# Reading a minibinder's interface with a protein tyrosine phosphatase

A methionine sits in a surface loop of the target, a protein tyrosine phosphatase, offering a flexible, nonpolar side chain for a binder to settle against. The site also takes in a helix bearing both an aspartate and an arginine, and a loop whose backbone is open to hydrogen bonding.

Target sequence: MEQAVNRREVTFLSAVDASRIETPSNVISIGSKGDWYAFACDHKRVLRLEFDDVDGYLGSDGFRVFSHIDAKQIHDFVNECGDEPIIVHCQAGMSRSAAVAKFLADKRGYTLNLSKPCLGTTQFYNRHVYGTLNLNDAESMSAYYAEMELADRLRGHPKES

Starting minibinder, 63 residues: MKYLLIVRVYGIPLDGEEREPFQTAEGIAIELSDGSLIIKNLKAIDSKNYKNVTYEREYIPIN

Backbone model:
């Protein structure tokens, strides 16, 4: 009788390391415009995103910055995966994918897989990606809006009329 | 400001015991006025034959 509960585990990889995964997995694939990454198998679920490695937001022409729409797509994908493991990759495997993996480990109860293959550190994670994911976490946002709505009601209620 | 970004990658060979450099990846880093960075053209790090992979980043200004 099988009663296994899958552990939430997240791994971040370079594109080359990700291309070698032969076990069907849940994959978040991050590239810049025009990038398309081939894989060694038909993965269980693949979310493909395109945004540049911009660590911060400033009105720079020609660069696609991680957006609220991208964050929502990641949140929806992660919710669909349930308690199953997730692989995140970008081109180099150092900043964009590290930010997503770090967010899941810090905020969604995932265990960050640092065994092989992986790059071993999220030290250089993209802070803008991480921050945008954190602000668009549905659980965090729902609690935040509920608190703000209550506060506004109390402040904006000088008398009964 | 523009920089040549050099990423030096180290690891222990799967069949060995001593840490060694195994890849150097070059890219471009563009520093914006608020101190944020744009990183582009960086090659993928290939860790297939190594364990305990780490890396160091160096920024060299470009005129």
């Amino acid at each position: 009788m099988e009663q296994a509960v899958n552990r939430r585990e997240v791994t971040f990889l370079s594109a080359v390391d990700a291309s070698r995964i032969e076990t069907p997995s849940n994959v978040i694939s991050i590239g810049s415009k025009g990038d398309w990454y081939a894989f060694a198998c038909d993965h269980k679920r693949v979310l493909r995103l395109e945004f540049d490695d911009v660590d911060g937001y400033l009105g720079s022409d020609g660069f696609r910055v991680f957006s609220h729409i991208d964050a929502k797509q990641i949140h929806d994908f992660v919710n669909e995966c349930g308690d199953e493991p997730i692989i995140v990759h970008c081109q180099a495997g150092m900043s964009r994918s590290a930010a997503v993996a770090k967010f899941l480990a810090d905020k969604r109860g995932y265990t960050l897989n640092l065994s092989k293959p992986c790059l071993g550190t999220t030290q250089f994670y993209n802070r803008h990606v991480y921050g945008t994911l954190n602000l668009n976490d549905a659980e965090s946002m729902s609690a935040y809006y509920a608190e703000m709505e209550l506060a506004d009601r109390l402040r904006g209620h000088p008398k009964e009329s | 400001m523009k920089y040549l970004l050099i990423v030096r990658v180290y690891g222990i060979p799967l069949d060995g015991e001593e840490r060694e450099p195994f890849q150097t990846a070059e890219g471009i880093a563009i520093e914006l006025s608020d101190g944020s960075l744009i990183i582009k053209n960086l090659k993928a790090i290939d860790s297939k034959n190594y364990k305990n992979v780490t890396y160091e980043r160096e920024y060299i200004p470009i005129n």

All structures and binding effects described here are computed predictions, with no laboratory measurement behind them.

In the starting model, the binder's third strand pairs with the backbone of target Asp53 and Asp55. The long binder loop that follows runs past target Ala92 and Met94 to the helix carrying Val16, Asp17 and Arg20. The binder's fourth strand covers target Met94, Leu119, Thr121 and Phe124. Each trial mutates the parent sequence, meaning the best binder so far, and is judged against it.

## The long loop and its neighboring strands

Together, Leu14 to Ile, Asp34 to Glu, Leu42 to Phe and Asp46 to Glu would impair recognition of the target. True? True, predicted recognition is severely impaired. In the parent, binder Leu42 rests against target Ala92 and Met94, and binder Asp46 forms a salt bridge with target Arg20, while the other two positions only graze the surface. The variant has no reliable bound model, so the blame cannot be assigned.

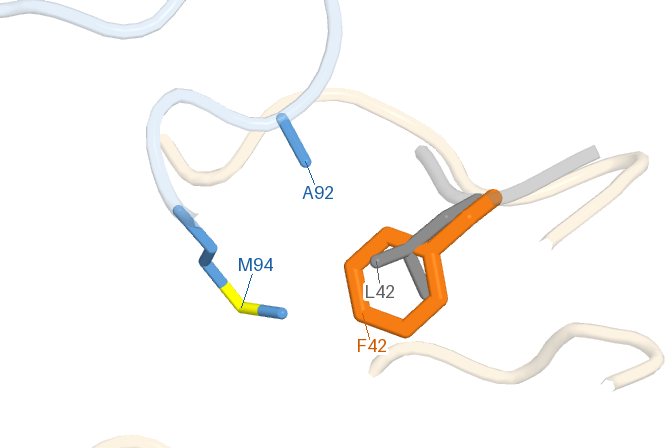
Leu42 to Phe beside target Ala92 and Met94, with the old side chain gray, the new one orange and target residues blue. These views use one predicted model apiece and draw its polar contacts as dashes; the discussion ignores those that don't recur across predictions.

What's the binding verdict on Leu32 to Phe with Ile39 to Val? Unfavorable: weaker predicted binding. Binder Leu32, in the second strand, leans on target Leu58, and binder Ile39 meets target Asp53 through both packing and a backbone hydrogen bond. Both replacements stay nonpolar, which suggests a problem of size or shape, but the variant's placement is too uncertain to tell.

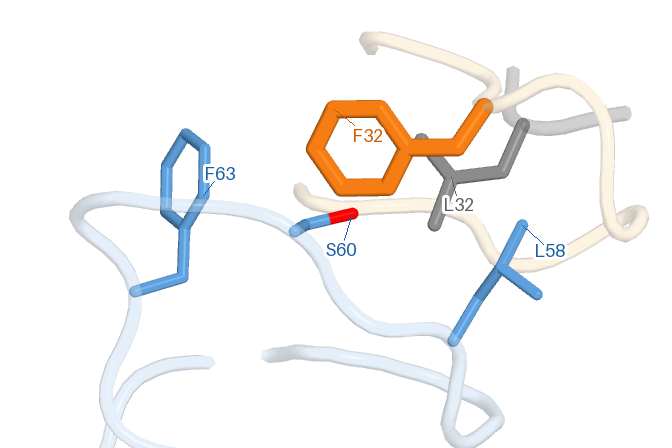
Leu32 to Phe near target Leu58, Ser60 and Phe63.

What are Lys43 to Pro and Val53 to Thr likely to do to binding? Likely enhance it, according to the prediction. The contacts do not explain the gain: in the binder loop, position 43 still skims target Gln91 and Ala92, and position 53 still lies against target Leu119. Proline may stiffen the loop in a useful shape, though neither mutation is tested alone. Both enter the parent sequence.

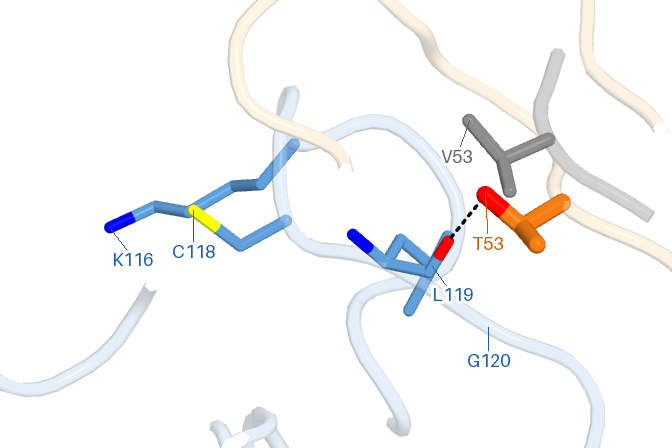
Val53 to Thr beside target Lys116, Cys118, Leu119 and Gly120.

True or false: Asp46 to Ala strengthens binding to the target? False; predicted binding gets much weaker. Binder Asp46 sits against target Val16 and pairs with target Arg20, at the price of lying near the like charge of target Asp17. Alanine removes attraction and repulsion together, and no dependable complex emerges. The salt bridge appears to be worth more than the repulsion costs.

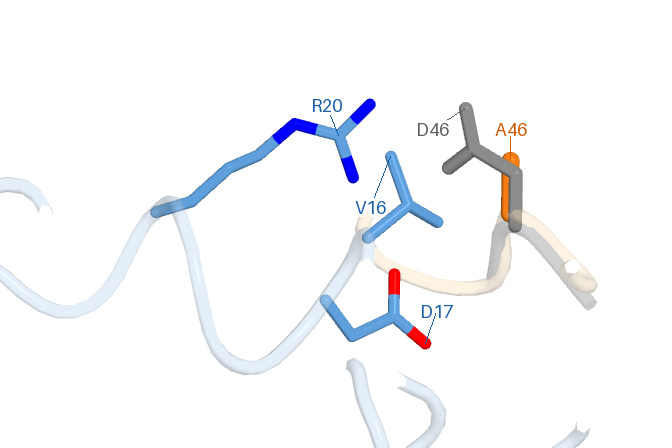
Asp46 to Ala facing target Val16, Asp17 and Arg20.

On its own, Leu42 to Phe would impair recognition. Is that so? It is, and the computed loss is large. In the present parent, binder Leu42 contacts target Ala92. Phenylalanine keeps that contact and also reaches target Met94, while binder Ile45 loses its own contact with that methionine. The ring may be crowding its loop neighbor, a reminder that an added contact need not improve a design.

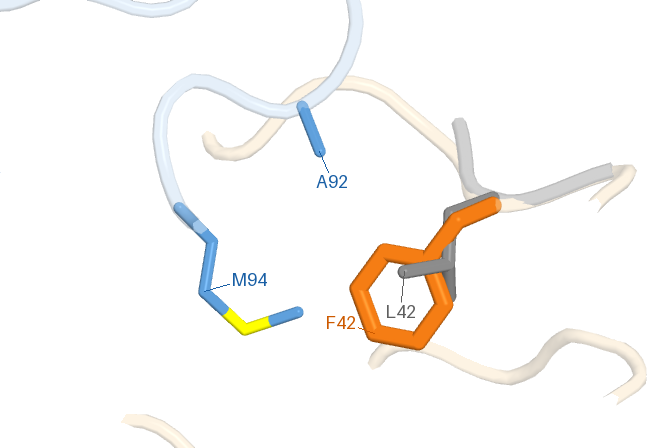
Leu42 to Phe next to target Ala92 and Met94.

What's the verdict on Leu37 to Ile with Asp46 to Glu? Strongly unfavorable: far weaker binding is expected. Binder Leu37 shares a backbone hydrogen bond with target Asp55, and binder Asp46 bridges to target Arg20. Isoleucine branches closer to the backbone, and glutamate carries its charge one carbon farther out. Either might upset a close fit, but the variant cannot be placed well enough to check.

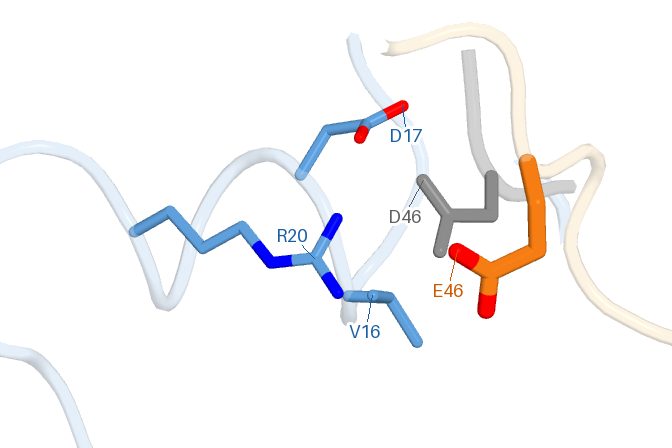
Asp46 to Glu with target Val16, Asp17 and Arg20.

## Around the third strand

What are Asp34 to Ser and Thr54 to Ile likely to do? Likely diminish binding, and sharply in the prediction. Binder Asp34, in a loop, only brushes target Tyr57, and binder Thr54, in the fourth strand, hardly reaches target Thr121. Such light contacts do not account for the result, and the variant gives no trustworthy structure to inspect.

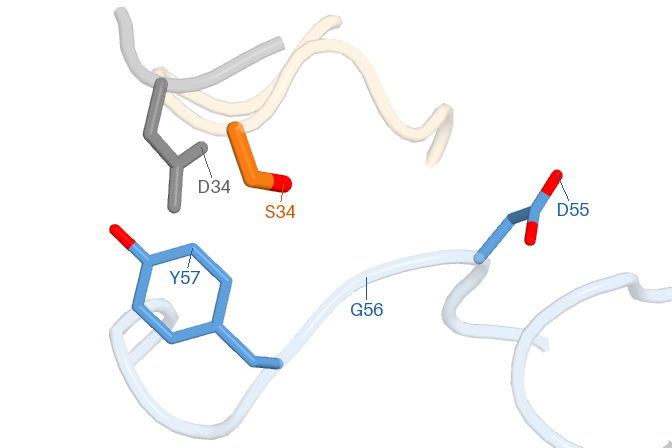
Asp34 to Ser near target Asp55, Gly56 and Tyr57.

True or false: Ser36 to Asn strengthens binding? False; modelled binding weakens greatly, and the binder's position becomes uncertain. Binder Ser36, in the third strand, lies lightly along target Asp55, Gly56 and Tyr57. There may be too little room for asparagine's larger amide, although these faint contacts establish no cause.

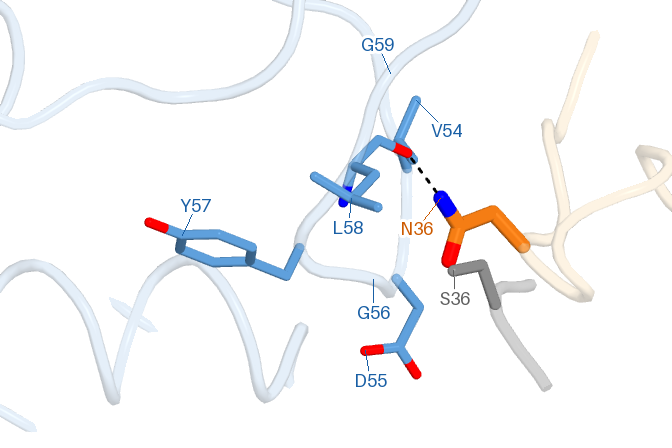
Ser36 to Asn along the target loop from Val54 to Gly59.

Ile38 to Arg with Ser47 to Ala would impair recognition. True? True, by a wide predicted margin. Binder Ile38 nestles against target Val54 and Phe63, a nonpolar patch that seems ill suited to a long, charged arginine. Binder Ser47 hydrogen bonds to target Asp17 and the backbone of target Pro117, and alanine lacks its hydroxyl. With no clear model of the variant, either mutation could be responsible.

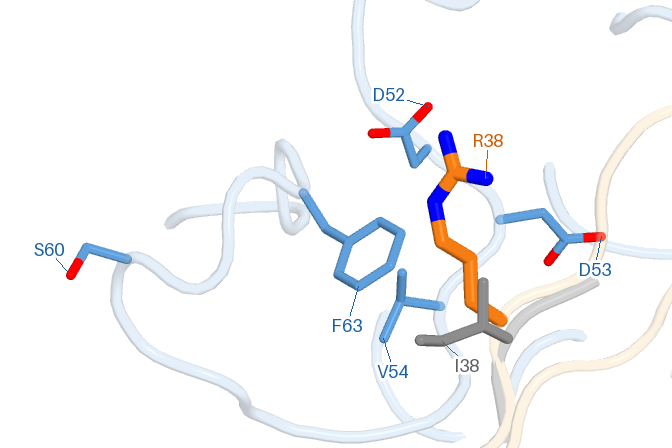
Ile38 to Arg among target Asp53, Val54, Ser60 and Phe63.

## The loop against the target helix

What's the binding verdict on Ala44 to Lys? Unfavorable: much weaker computed binding. The methyl group of binder Ala44 tucks against target Val16 and Gln91. Lysine brings a long chain and a charge to what is probably a tight space, and the variant finds no convincing seat on the target.

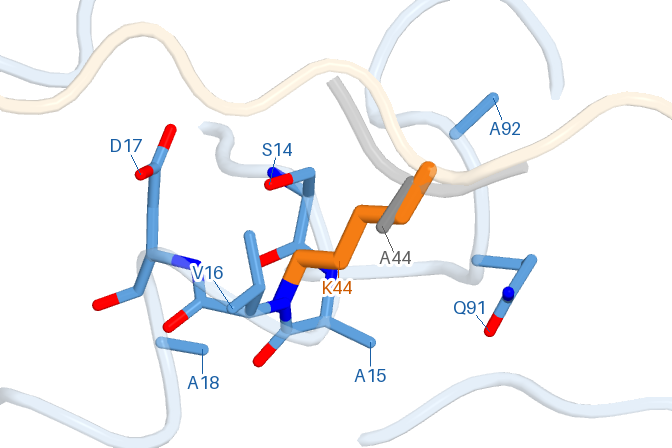
Ala44 to Lys near target Val16, Asp17, Gln91 and Ala92.

What's Ser47 to Pro likely to do to binding? Likely diminish it, with a steep predicted drop. Binder Ser47 engages target Asp17 through both its backbone and its side chain. Proline has neither a backbone amide hydrogen nor a hydroxyl, and it restricts the loop's shape. Any of these could explain why no well-defined complex results.

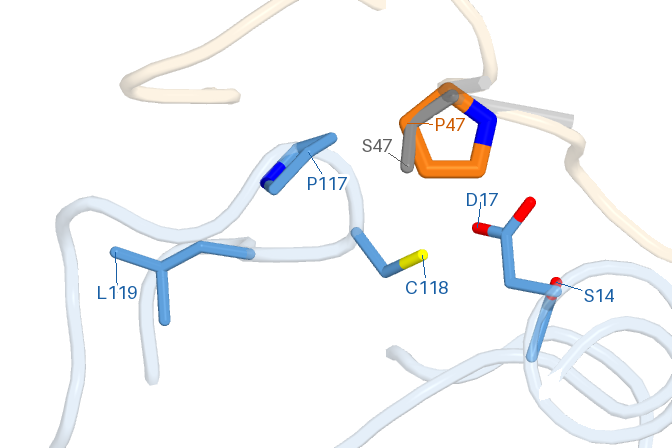
Ser47 to Pro beside target Ser14, Asp17 and Pro117.

## The surface around target Met94 and Leu119

True or false: Leu42 to Trp with Thr53 to Met strengthens binding? False; binding is predicted to be far weaker. Binder Leu42 touches target Ala92 and binder Thr53 touches target Leu119, while the contacts of their larger replacements are unresolved. Crowding by tryptophan would agree with the phenylalanine result at position 42, but methionine may contribute too.

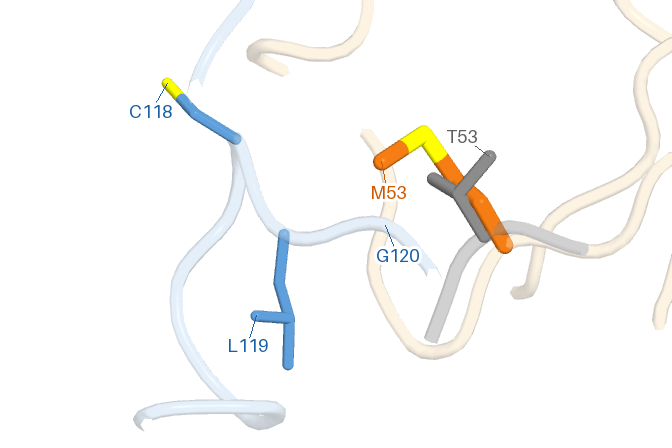
Thr53 to Met near target Cys118, Leu119 and Gly120.

Asp46 to Glu with Tyr55 to Arg would impair recognition. Does that hold? It does: modelled recognition suffers badly, with no settled binding mode. The ring of binder Tyr55 covers target Met94, Thr121 and Phe124, and arginine is probably a poor substitute on this largely nonpolar surface. Glutamate may also disturb the salt bridge to target Arg20, though it has only appeared alongside other mutations.

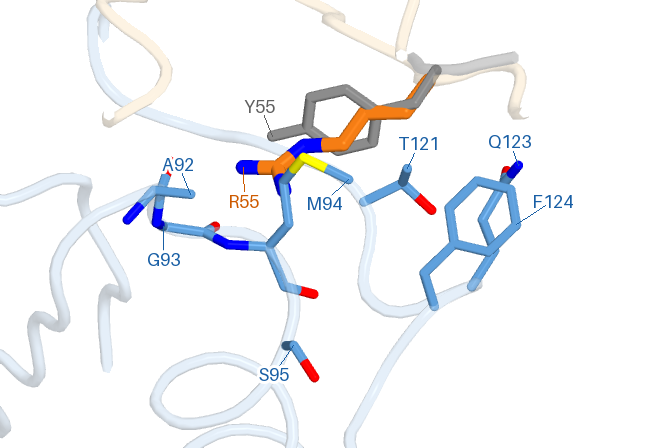
Tyr55 to Arg with target Met94, Thr121 and Phe124.

What's the verdict on combining Ile39 to His, Pro43 to Met, Ala44 to Ile and Tyr55 to His? Very unfavorable for predicted binding. The set changes the side chain against target Asp53, frees the backbone that proline restrains, adds bulk by target Val16 and Gln91, and offers target Met94 a smaller, more polar ring. No credible complex remains, and these effects cannot be separated.

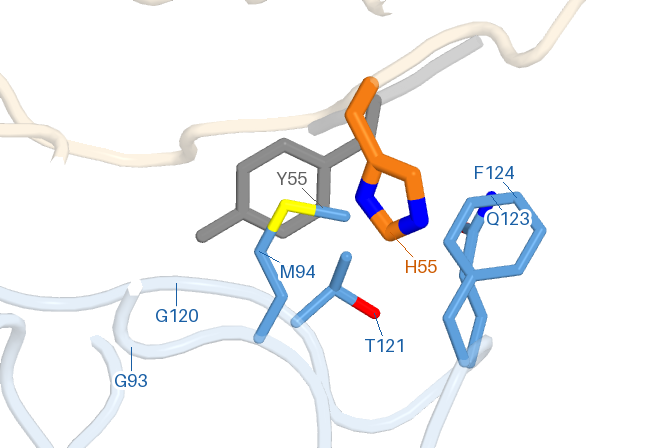
Tyr55 to His near target Met94, Thr121 and Phe124.

## The strands and the loop between them

What's Ile38 to Ala likely to do to binding? Likely enhance it, the prediction says. Binder Ile38 contacts target Val54 and Phe63, whereas alanine keeps only the phenylalanine. Its neighbors on either side hydrogen bond to the target backbone, so a smaller side chain may let the third strand settle more comfortably. That would also fit the poor showing of the variant with arginine here. Ala38 joins the parent sequence.

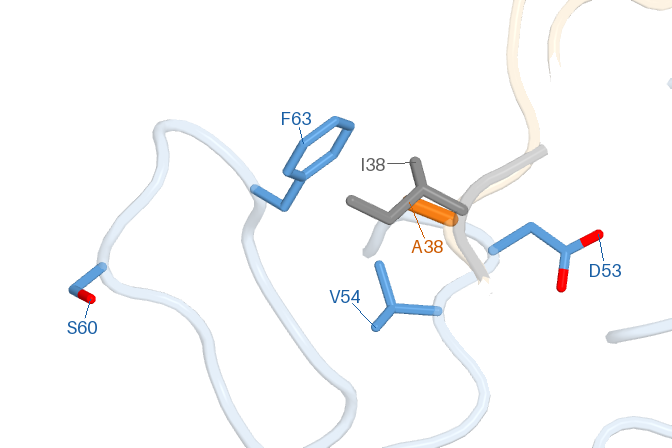
Ile38 to Ala beside target Asp53, Val54, Ser60 and Phe63.

True or false: Val9 to Leu, Ala44 to Gln, Ile45 to Asn and Thr53 to Tyr together strengthen binding? False; computed binding falls heavily. Binder Val9 is barely within reach of target Leu119. The other mutations enlarge the side chains facing target Val16 and Leu119 and replace a nonpolar contact on target Met94 with an amide. Crowding and lost packing are both plausible, but the variant's contacts cannot be read reliably.

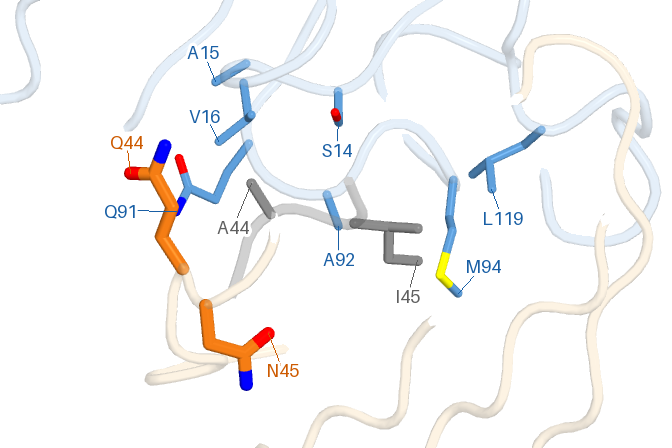
Ala44 to Gln and Ile45 to Asn among target Ser14, Val16, Gln91 and Met94.

Gln23 to Met, Lys48 to Glu, Thr53 to Val and Tyr55 to Phe would jointly impair recognition. True? Not true; recognition is predicted to improve. Binder Lys48 holds a positive charge near target Arg20, and glutamate turns that repulsion into a salt bridge. Binder Glu48 and Ser47 also gain backbone hydrogen bonds to target Lys116.

Meanwhile, binder Phe55 stays on target Met94, Thr121 and Phe124 but gives up target Leu119, which position 53 still contacts after its return to valine. Binder position 23 has no lasting target contact in either form. The charge reversal is the most appealing explanation, though no variant isolates it. All four mutations are carried into the parent sequence.

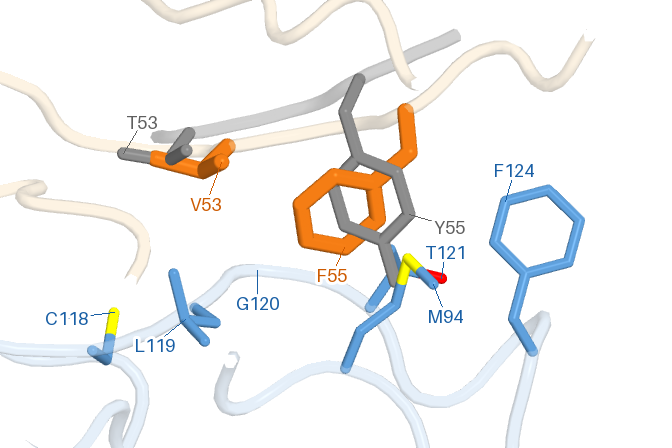
Tyr55 to Phe and Thr53 to Val with target Met94, Leu119, Thr121 and Phe124.

What's the binding verdict on Tyr3 to Val? Unfavorable: weaker binding is expected. Neither side chain, in the binder's first strand, keeps up a contact with the target, so the interface offers no explanation. The tyrosine may instead support the binder's own fold.

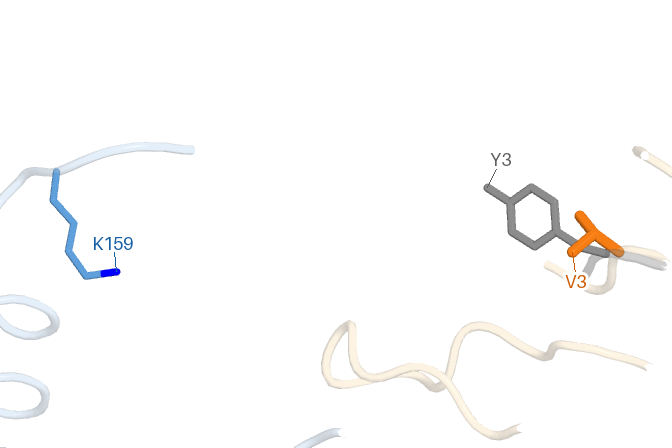
Tyr3 to Val, shown with target Lys159.

What's Ile45 to Lys likely to do to binding? Likely diminish it, and the predicted loss is large. Lysine retains the backbone hydrogen bond to target Ser14 and adds a contact with target Leu119, but the binder shifts and its Ser47 loses the bond to target Lys116. A charge in these mostly nonpolar surroundings may push the loop out of place.

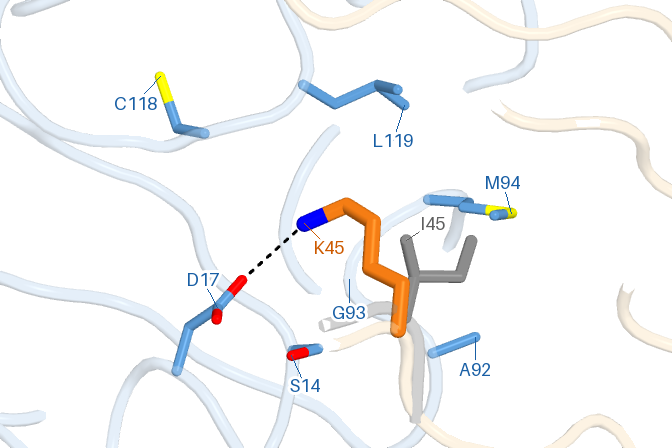
Ile45 to Lys among target Ser14, Asp17, Met94 and Leu119.

## The whole interface

The best design overall differs from the start by Gln23 to Met, Ile38 to Ala, Lys43 to Pro, Lys48 to Glu and Tyr55 to Phe. It is predicted to bind far better than the starting design, and its interface is modelled with confidence.

Its sequence: MKYLLIVRVYGIPLDGEEREPFMTAEGIAIELSDGSLAIKNLPAIDSENYKNVTFEREYIPIN

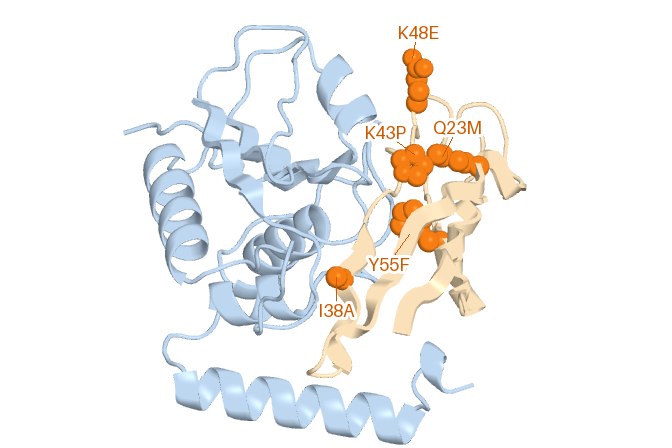
The whole final complex, with the target pale blue, the binder pale orange and side chains that differ from the start as orange spheres.

Along the third strand, the predictions favor backbone pairing from binder Leu37 and Ile39 to target Asp55 and Asp53, with a small alanine between them facing target Phe63. On the fourth strand, the preferred design lays a nonpolar aromatic ring at position 55 across target Met94, Thr121 and Phe124.

In the binder's long loop, they favor leucine at 42 against target Ala92, alanine at 44 against target Val16 and Gln91, and nonpolar isoleucine at 45, whose backbone bonds to target Ser14. The target helix calls for polar partners: aspartate at binder position 46 for its Arg20, and serine at binder position 47 for its Asp17. Binder Pro43 and Glu48 belong to favored combinations, as does a compact valine or threonine at 53, though none is tested alone.

The predictions argue most clearly against an aromatic ring at binder position 42, lysine at 44 or 45, loss of the acid at 46, proline at 47 and asparagine at 36. They also favor keeping binder Tyr3, even though it has no steady contact with the target.